Biochemist: A tyrosine on the target's sheet lies within reach of both binder helices. The target is a nuclear transport factor 2 family protein from Curvibacter sp. RS43, possibly just one domain of it: MSLSSRAAWIQASAADEGSTARTRQALAHYFGQVEARAPGAVMAALFTEDLVFDIPSPSVAIPWSGSLRTREQLADFIDSYRAGVVPLRFELKQFIVEGSHAIVLGELTLWLRETRHYLHAEFASHYTLRDDLISQLKIYERTRALGTAEQTALNLPDDPEALSLTVGGRY

The starting design is a 76-residue minibinder: MSELSPEAKRRLEKLFALMGTMISYLFDEFEEDMKKAIEEGGSKEEMKKIVKKFREEMSWALEDLVKGTERIIEND

Here is the predicted structure of the unmutated complex.
């Protein structure tokens, strides 16, 4: 067996591991931008131009269902969402990556500006990547009111917008 | 005709693990939502909304599993 044949075999194996590693890295960057509250246009640029963003059923935080199919639609949704919903905690519970696919289970603590209360959200999402960008995302989300005991245990302020105005910083 | 290749079999195993996790999550959340609604004396309309949400979400997840399975078989 020649050295070039062995090197080709090693490169093929590295490419298979590389696909999973690239998916993991792209999603780590995506979640970093979520946590940083990047603008809708910045977030949408992490998706392919022919993206499909699916919400199979509505929730309190996302009161619609259907699909978004352009970066412009996705950016508009993200900006609109942030106008009404303030995500305060974001926790990944499970992260499974296989090649260009991933399943993410996680939790959010959200503040609804209009009704002025906290929600607990649990989600499952299915990512499909192409060329290091997200080509498809399906989000299955459930929300419930956050109980007083949970709010205390998480050390959440009574009104995060009042604190933000007082401090003048990010929440 | 011929048997599925070993590579197609491995891809099916990974698909089943991936989508099995999603489907189990959806079922567990449906059960939890229904138990909570029953315990809190929720209305029949609230319970019907939970059932509707589950039907819609499971239909999407099932479609993904089916299409993924068919793609692996067809491309082998």

How do they meet?

Structural biologist: All structures and outcomes here are model predictions, with nothing measured. That tyrosine, Tyr140, touches the binder's Met22, Leu26, Glu57 and Trp60. Helix 1 covers the target's hydrophobic Ile96, Ile103 and Leu105, while helix 2 meets its Pro56–Pro58 loop.

Biochemist: The first step mutates the binder with Thr21→Pro in helix 1 and Glu57→Asp in helix 2. What happens?

Structural biologist: The pair is predicted to improve binding greatly and becomes the running best. Pro21 rests on the target's Ile96, as threonine does, and Asp57 keeps glutamate's contacts with the target's Ser57 and Tyr140. Binder Glu56 gains contact with that serine, while binder Lys14 loses a salt bridge. These modest changes don't explain the gain, and neither mutation can take sole credit.

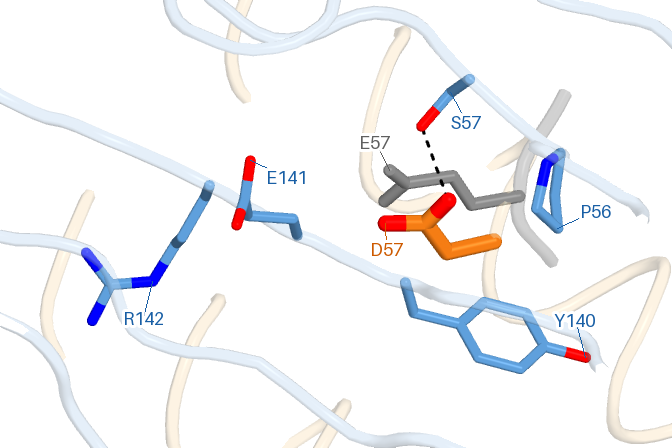
Glu57→Asp near the target's Ser57 and Tyr140, with the old side chain gray, the new one orange and target residues blue. Only one of the repeated predictions is pictured each time, with dashes for its possible hydrogen bonds; the text follows the consensus of the predictions, so the two can differ.

Biochemist: What about Gly20→Trp, in helix 1?

Structural biologist: It ranks about the same and isn't kept. Glycine only grazes the target's Arg6, and tryptophan finds no lasting partner, so its bulk apparently goes unused.

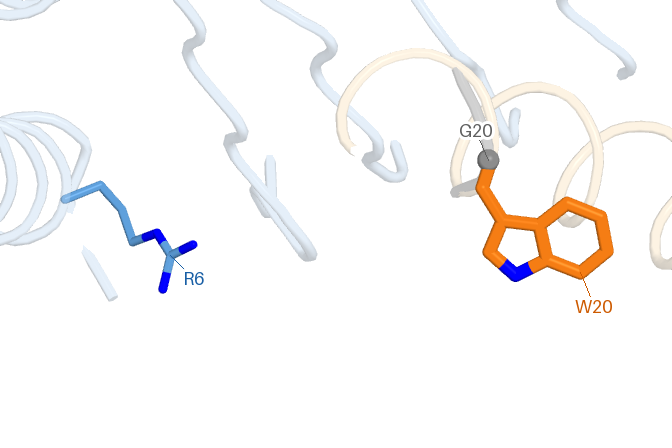
Gly20→Trp beside the target's Arg6.

Biochemist: And Leu12→Gln, Leu18→Val, Pro21→Ile and Asp33→Met, all in helix 1?

Structural biologist: That variant is far less likely to bind, by the model, which cannot place it reliably. In the running best, Leu12 makes no stable target contact, Leu18 nestles against the target's His101 and Ile103, Pro21 covers Ile96, and Asp33 pairs with Arg142. Valine has less reach and methionine no charge, but the causes can't be separated.

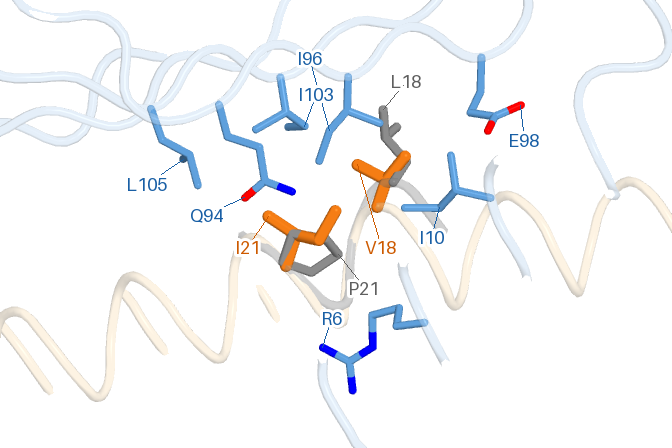
Leu18→Val and Pro21→Ile, overlaid on the earlier pose near the target's Ile96 and Ile103.

Biochemist: How does Glu56→Trp do in helix 2?

Structural biologist: It ranks worse. Glutamate lies against the target's Ser57, whereas tryptophan contacts the target's Pro56 and hydrogen-bonds to its backbone. Meanwhile, binder Lys53 loses its hydrogen bond to Ser57, so the large ring may disturb more than it adds.

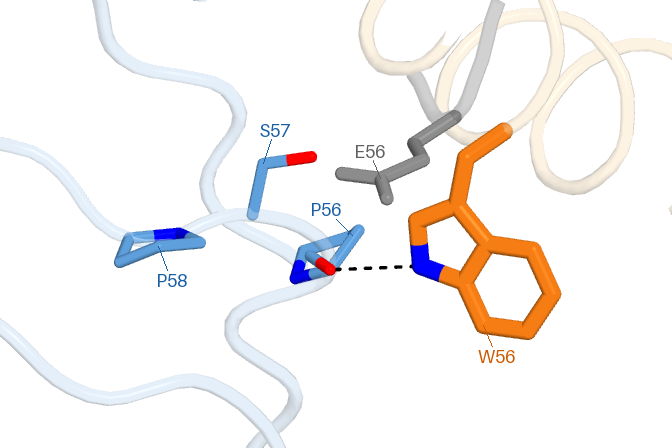
Glu56→Trp at the target's Pro56, Ser57 and Pro58.

Biochemist: Suppose helix 1 takes Leu18→Ile and Pro21→Glu.

Structural biologist: The design falls far behind in the prediction, with no trustworthy arrangement of the complex. Isoleucine branches closer to the backbone than leucine and may fit poorly against the target's Ile103. Glutamate would bring a charge to its hydrophobic Ile96. Either could be responsible.

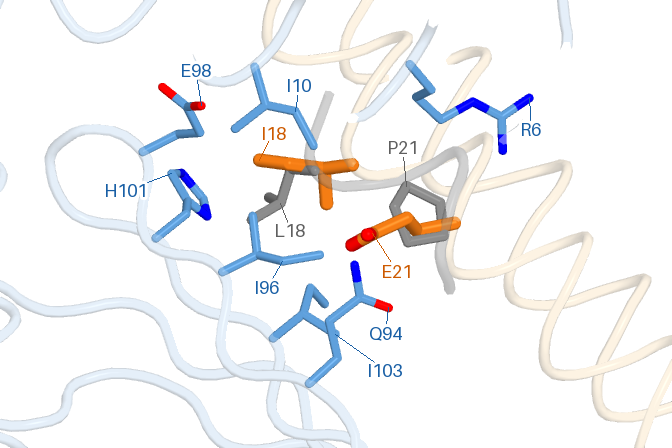
Leu18→Ile and Pro21→Glu, superimposed on the earlier pose near the target's Ile96 and Ile103.

Biochemist: What does Trp60→Asp do in helix 2?

Structural biologist: It is predicted to stabilize the complex and joins the running best. Tryptophan lies against the target's Asp54, Pro56, Lys138 and Tyr140. Aspartate still touches the last three, adding a salt bridge to Lys138 and a hydrogen bond to Tyr140. Those polar bonds seem to outweigh both the lost bulk and the like charge of nearby Asp54.

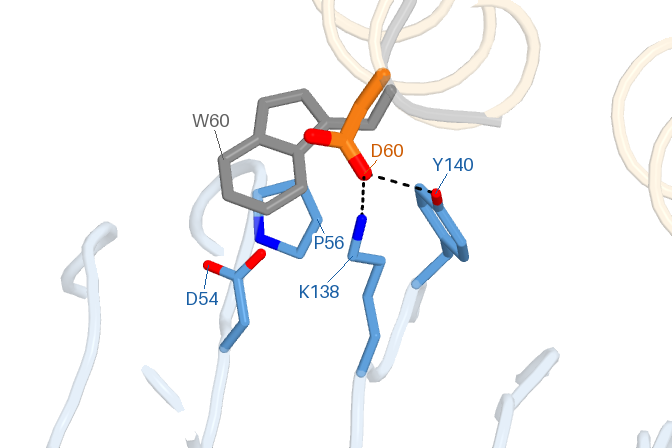
Trp60→Asp among the target's Asp54, Pro56, Lys138 and Tyr140.

Biochemist: Then Ser24→Asp in helix 1, with Asp60→Trp?

Structural biologist: Together they rank far worse. Restoring tryptophan gives up the salt bridge and hydrogen bond just gained. The binder also shifts, and its Tyr25 loses a hydrogen bond to the backbone of the target's Gly106. Neither serine nor aspartate at 24 has a steady target partner, though an indirect effect is possible.

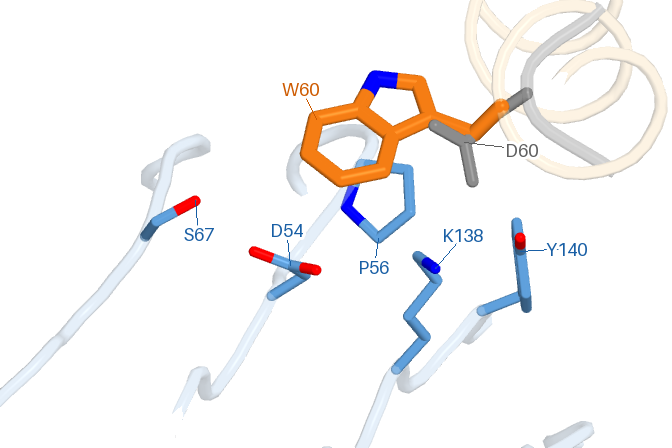
Asp60→Trp near the target's Lys138 and Tyr140.

Biochemist: What comes of Leu18→Phe and Leu26→Phe in helix 1?

Structural biologist: They are predicted to impair binding severely, and the binder's position becomes uncertain. In the running best, Leu18 fits against the target's Ile103 and Leu26 against its Tyr140. Phenylalanine preserves their hydrophobic character, so size or shape is the likelier problem, at one site or both.

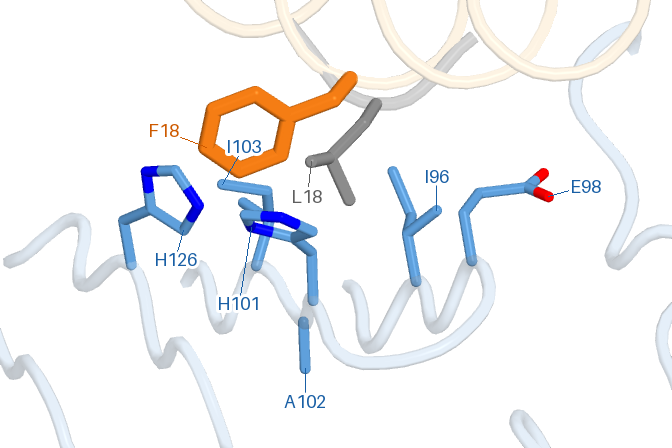
Leu18→Phe, overlaid on the earlier pose near the target's His101 and Ile103.

Biochemist: And Asp33→Ala with Asp57→Lys, one in each helix?

Structural biologist: This pair comes out far behind in the prediction, without a dependable binding mode. Alanine cannot form Asp33's salt bridge to the target's Arg142. Lysine replaces an acid that bonds to the target's Ser57, and would put positive charge near that same arginine. Both plausibly spoil the charge match.

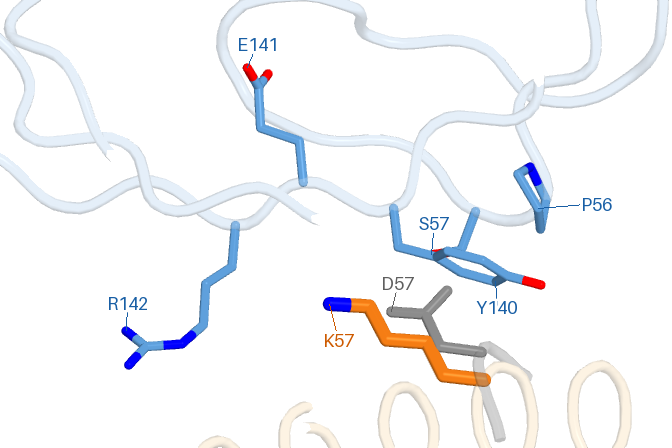
Asp57→Lys, placed on the earlier pose near the target's Ser57, Tyr140 and Arg142.

Biochemist: How about Lys14→Tyr, Leu18→Met and Tyr25→Phe in helix 1, plus Lys53→Leu in helix 2?

Structural biologist: The set is predicted to destabilize the complex sharply, and no convincing placement emerges. It removes the charge that pairs Lys14 with the target's Asp16, reshapes the side chain against Ile103, and deletes the hydroxyl from Tyr25, which bonds to the target's Gly106. Leucine also lacks the amine Lys53 offers to the target's Ser57, Pro58 and Glu141. Any of these could matter.

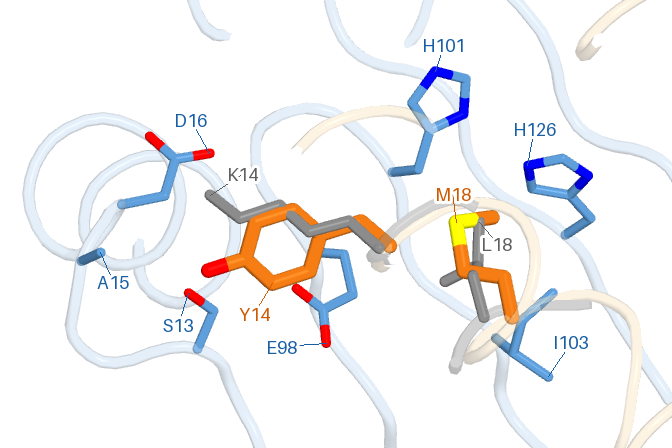
Leu18→Met and Lys14→Tyr, superimposed on the earlier pose near the target's Asp16, Glu98 and Ile103.

Biochemist: What of Asp28→Glu in helix 1 and Lys53→Arg in helix 2?

Structural biologist: Although both conserve charge, the variant ranks far worse. Neither acid at 28 holds a target contact. Arginine keeps lysine's backbone bonds to the target's Pro58 and Glu141 but loses the hydrogen bond to Ser57. The binder's Tyr25 and Glu56 also lose their links to the target's Gly106 and Ser57, respectively.

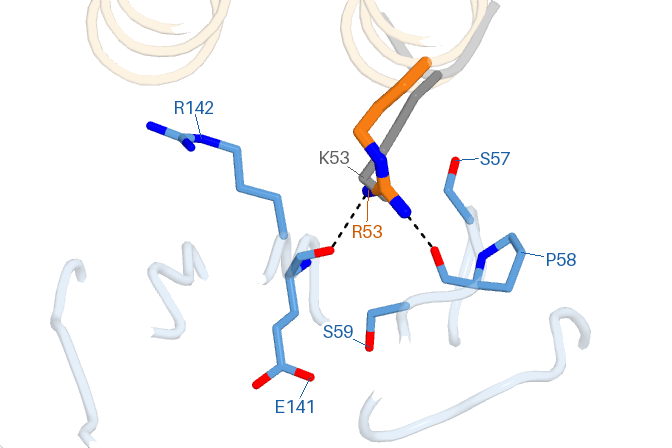
Lys53→Arg near the target's Ser57, Pro58 and Glu141.

Biochemist: Take Leu18→Ser in helix 1, with Lys53→Ser, Asp57→Phe and Asp64→Tyr in helix 2.

Structural biologist: By the model, binding is much less likely, and the docking is unresolved. Serine is probably too short to replace Leu18 against the target's Ile103 or Lys53 at the loop. The aromatic rings displace acids that bond to the target's Ser57 and Lys138. No single loss can be blamed.

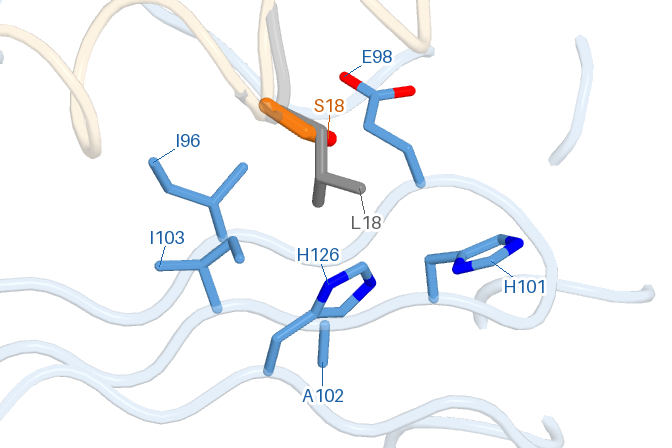
Leu18→Ser, overlaid on the earlier pose near the target's Ile96, His101 and Ile103.

Biochemist: And Lys53→Arg alone?

Structural biologist: It is predicted to impair binding heavily, so the earlier drop needs no help from Glu28. Arginine again reaches the backbone of the target's Pro58 and Glu141, but touches Ser57 without a hydrogen bond and no longer lies against Arg142. The same binder Tyr25 and Glu56 contacts disappear. Lysine's compact amine seems to fit where a broad guanidinium group doesn't.

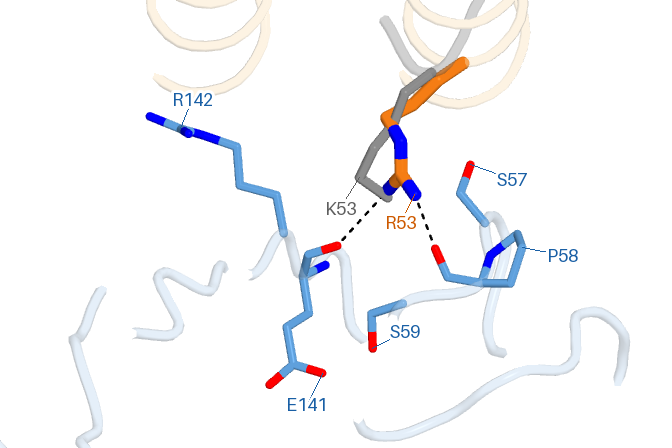
Lys53→Arg alone, among the target's Ser57, Pro58, Glu141 and Arg142.

Biochemist: What happens with Leu18→Phe in helix 1 and Ala61→Ser in helix 2?

Structural biologist: They come out far behind in the prediction. Phenylalanine still touches the target's His101 and Ile103 but trades Glu98 for His126. Ala61's backbone hydrogen bond to the target's Tyr140 fades to a glancing contact with serine. The binder shifts, and its Tyr25 switches backbone partners from Gly106 to Glu122. The larger ring may push it aside, though serine could contribute.

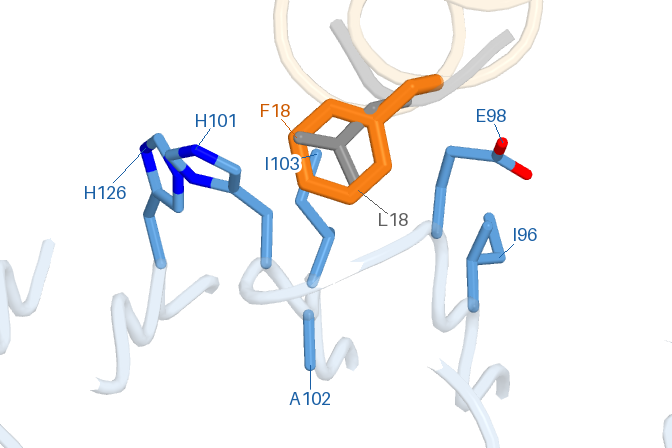
Leu18→Phe near the target's Glu98, His101, Ile103 and His126.

Biochemist: How do Ala17→Asn and Ile23→Leu in helix 1 fare with Glu56→Met and Glu74→Asp in helix 2?

Structural biologist: The combination ranks better, and all four enter the running best. Alanine only brushes the target's Ile96 and Glu98, whereas asparagine hydrogen-bonds to Glu98. Methionine keeps glutamate's contact with the target's Ser57, and binder Leu18 now reaches Ile96. Positions 23 and 74 have no steady target contact before or after. The new hydrogen bond is a plausible contributor, but its effect isn't isolated.

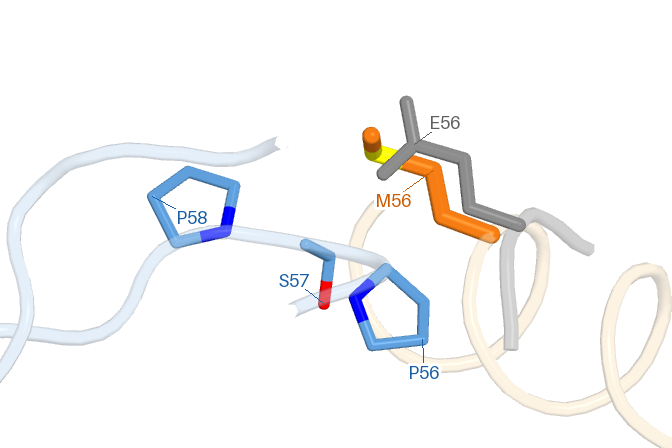
Glu56→Met beside the target's Pro56, Ser57 and Pro58.

Biochemist: Which design is best overall?

Structural biologist: That one. It ranks far better than the start, with a confidently predicted interface, and carries Ala17→Asn, Thr21→Pro, Ile23→Leu, Glu56→Met, Glu57→Asp, Trp60→Asp and Glu74→Asp: MSELSPEAKRRLEKLFNLMGPMLSYLFDEFEEDMKKAIEEGGSKEEMKKIVKKFRMDMSDALEDLVKGTERIIDND

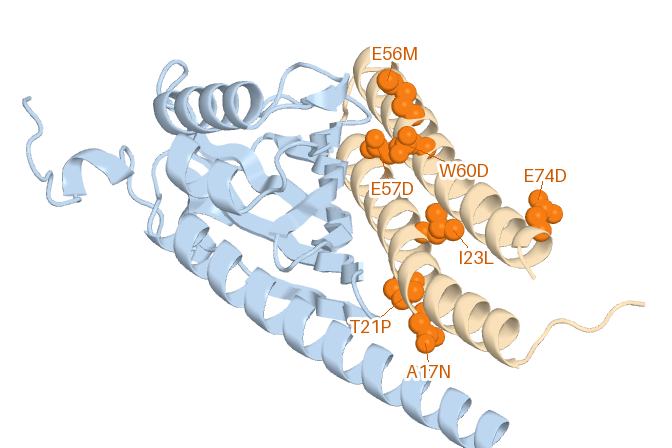
The final complex, with the target pale blue, the binder pale orange and side chains that differ from the start as orange spheres.

Biochemist: So what does this target want from a binder?

Structural biologist: On helix 1, the predictions favor hydrophobic cover with a close fit: Leu18, Pro21 and Met22 over the target's Ile96 and Ile103, Tyr25 on its Leu105, and Leu26 on its Tyr140. Polar partners flank that patch, with Asn17 meeting the target's Glu98 and Asp33 its Arg142.

On helix 2, they favor lysine at 53 for the target's loop, Asp57 for its Ser57 and Arg142, and Asp60 and Asp64 for its Lys138. Asp60 and the backbone of Ala61 also hydrogen-bond to Tyr140.

They disfavor arginine at 53 and tryptophan at 56 or 60, each shown by a single mutation. Every variant replacing Leu18 or removing the acid at 33 or 57 also ranks far worse, although those always carry other mutations, so the case for keeping them is less direct.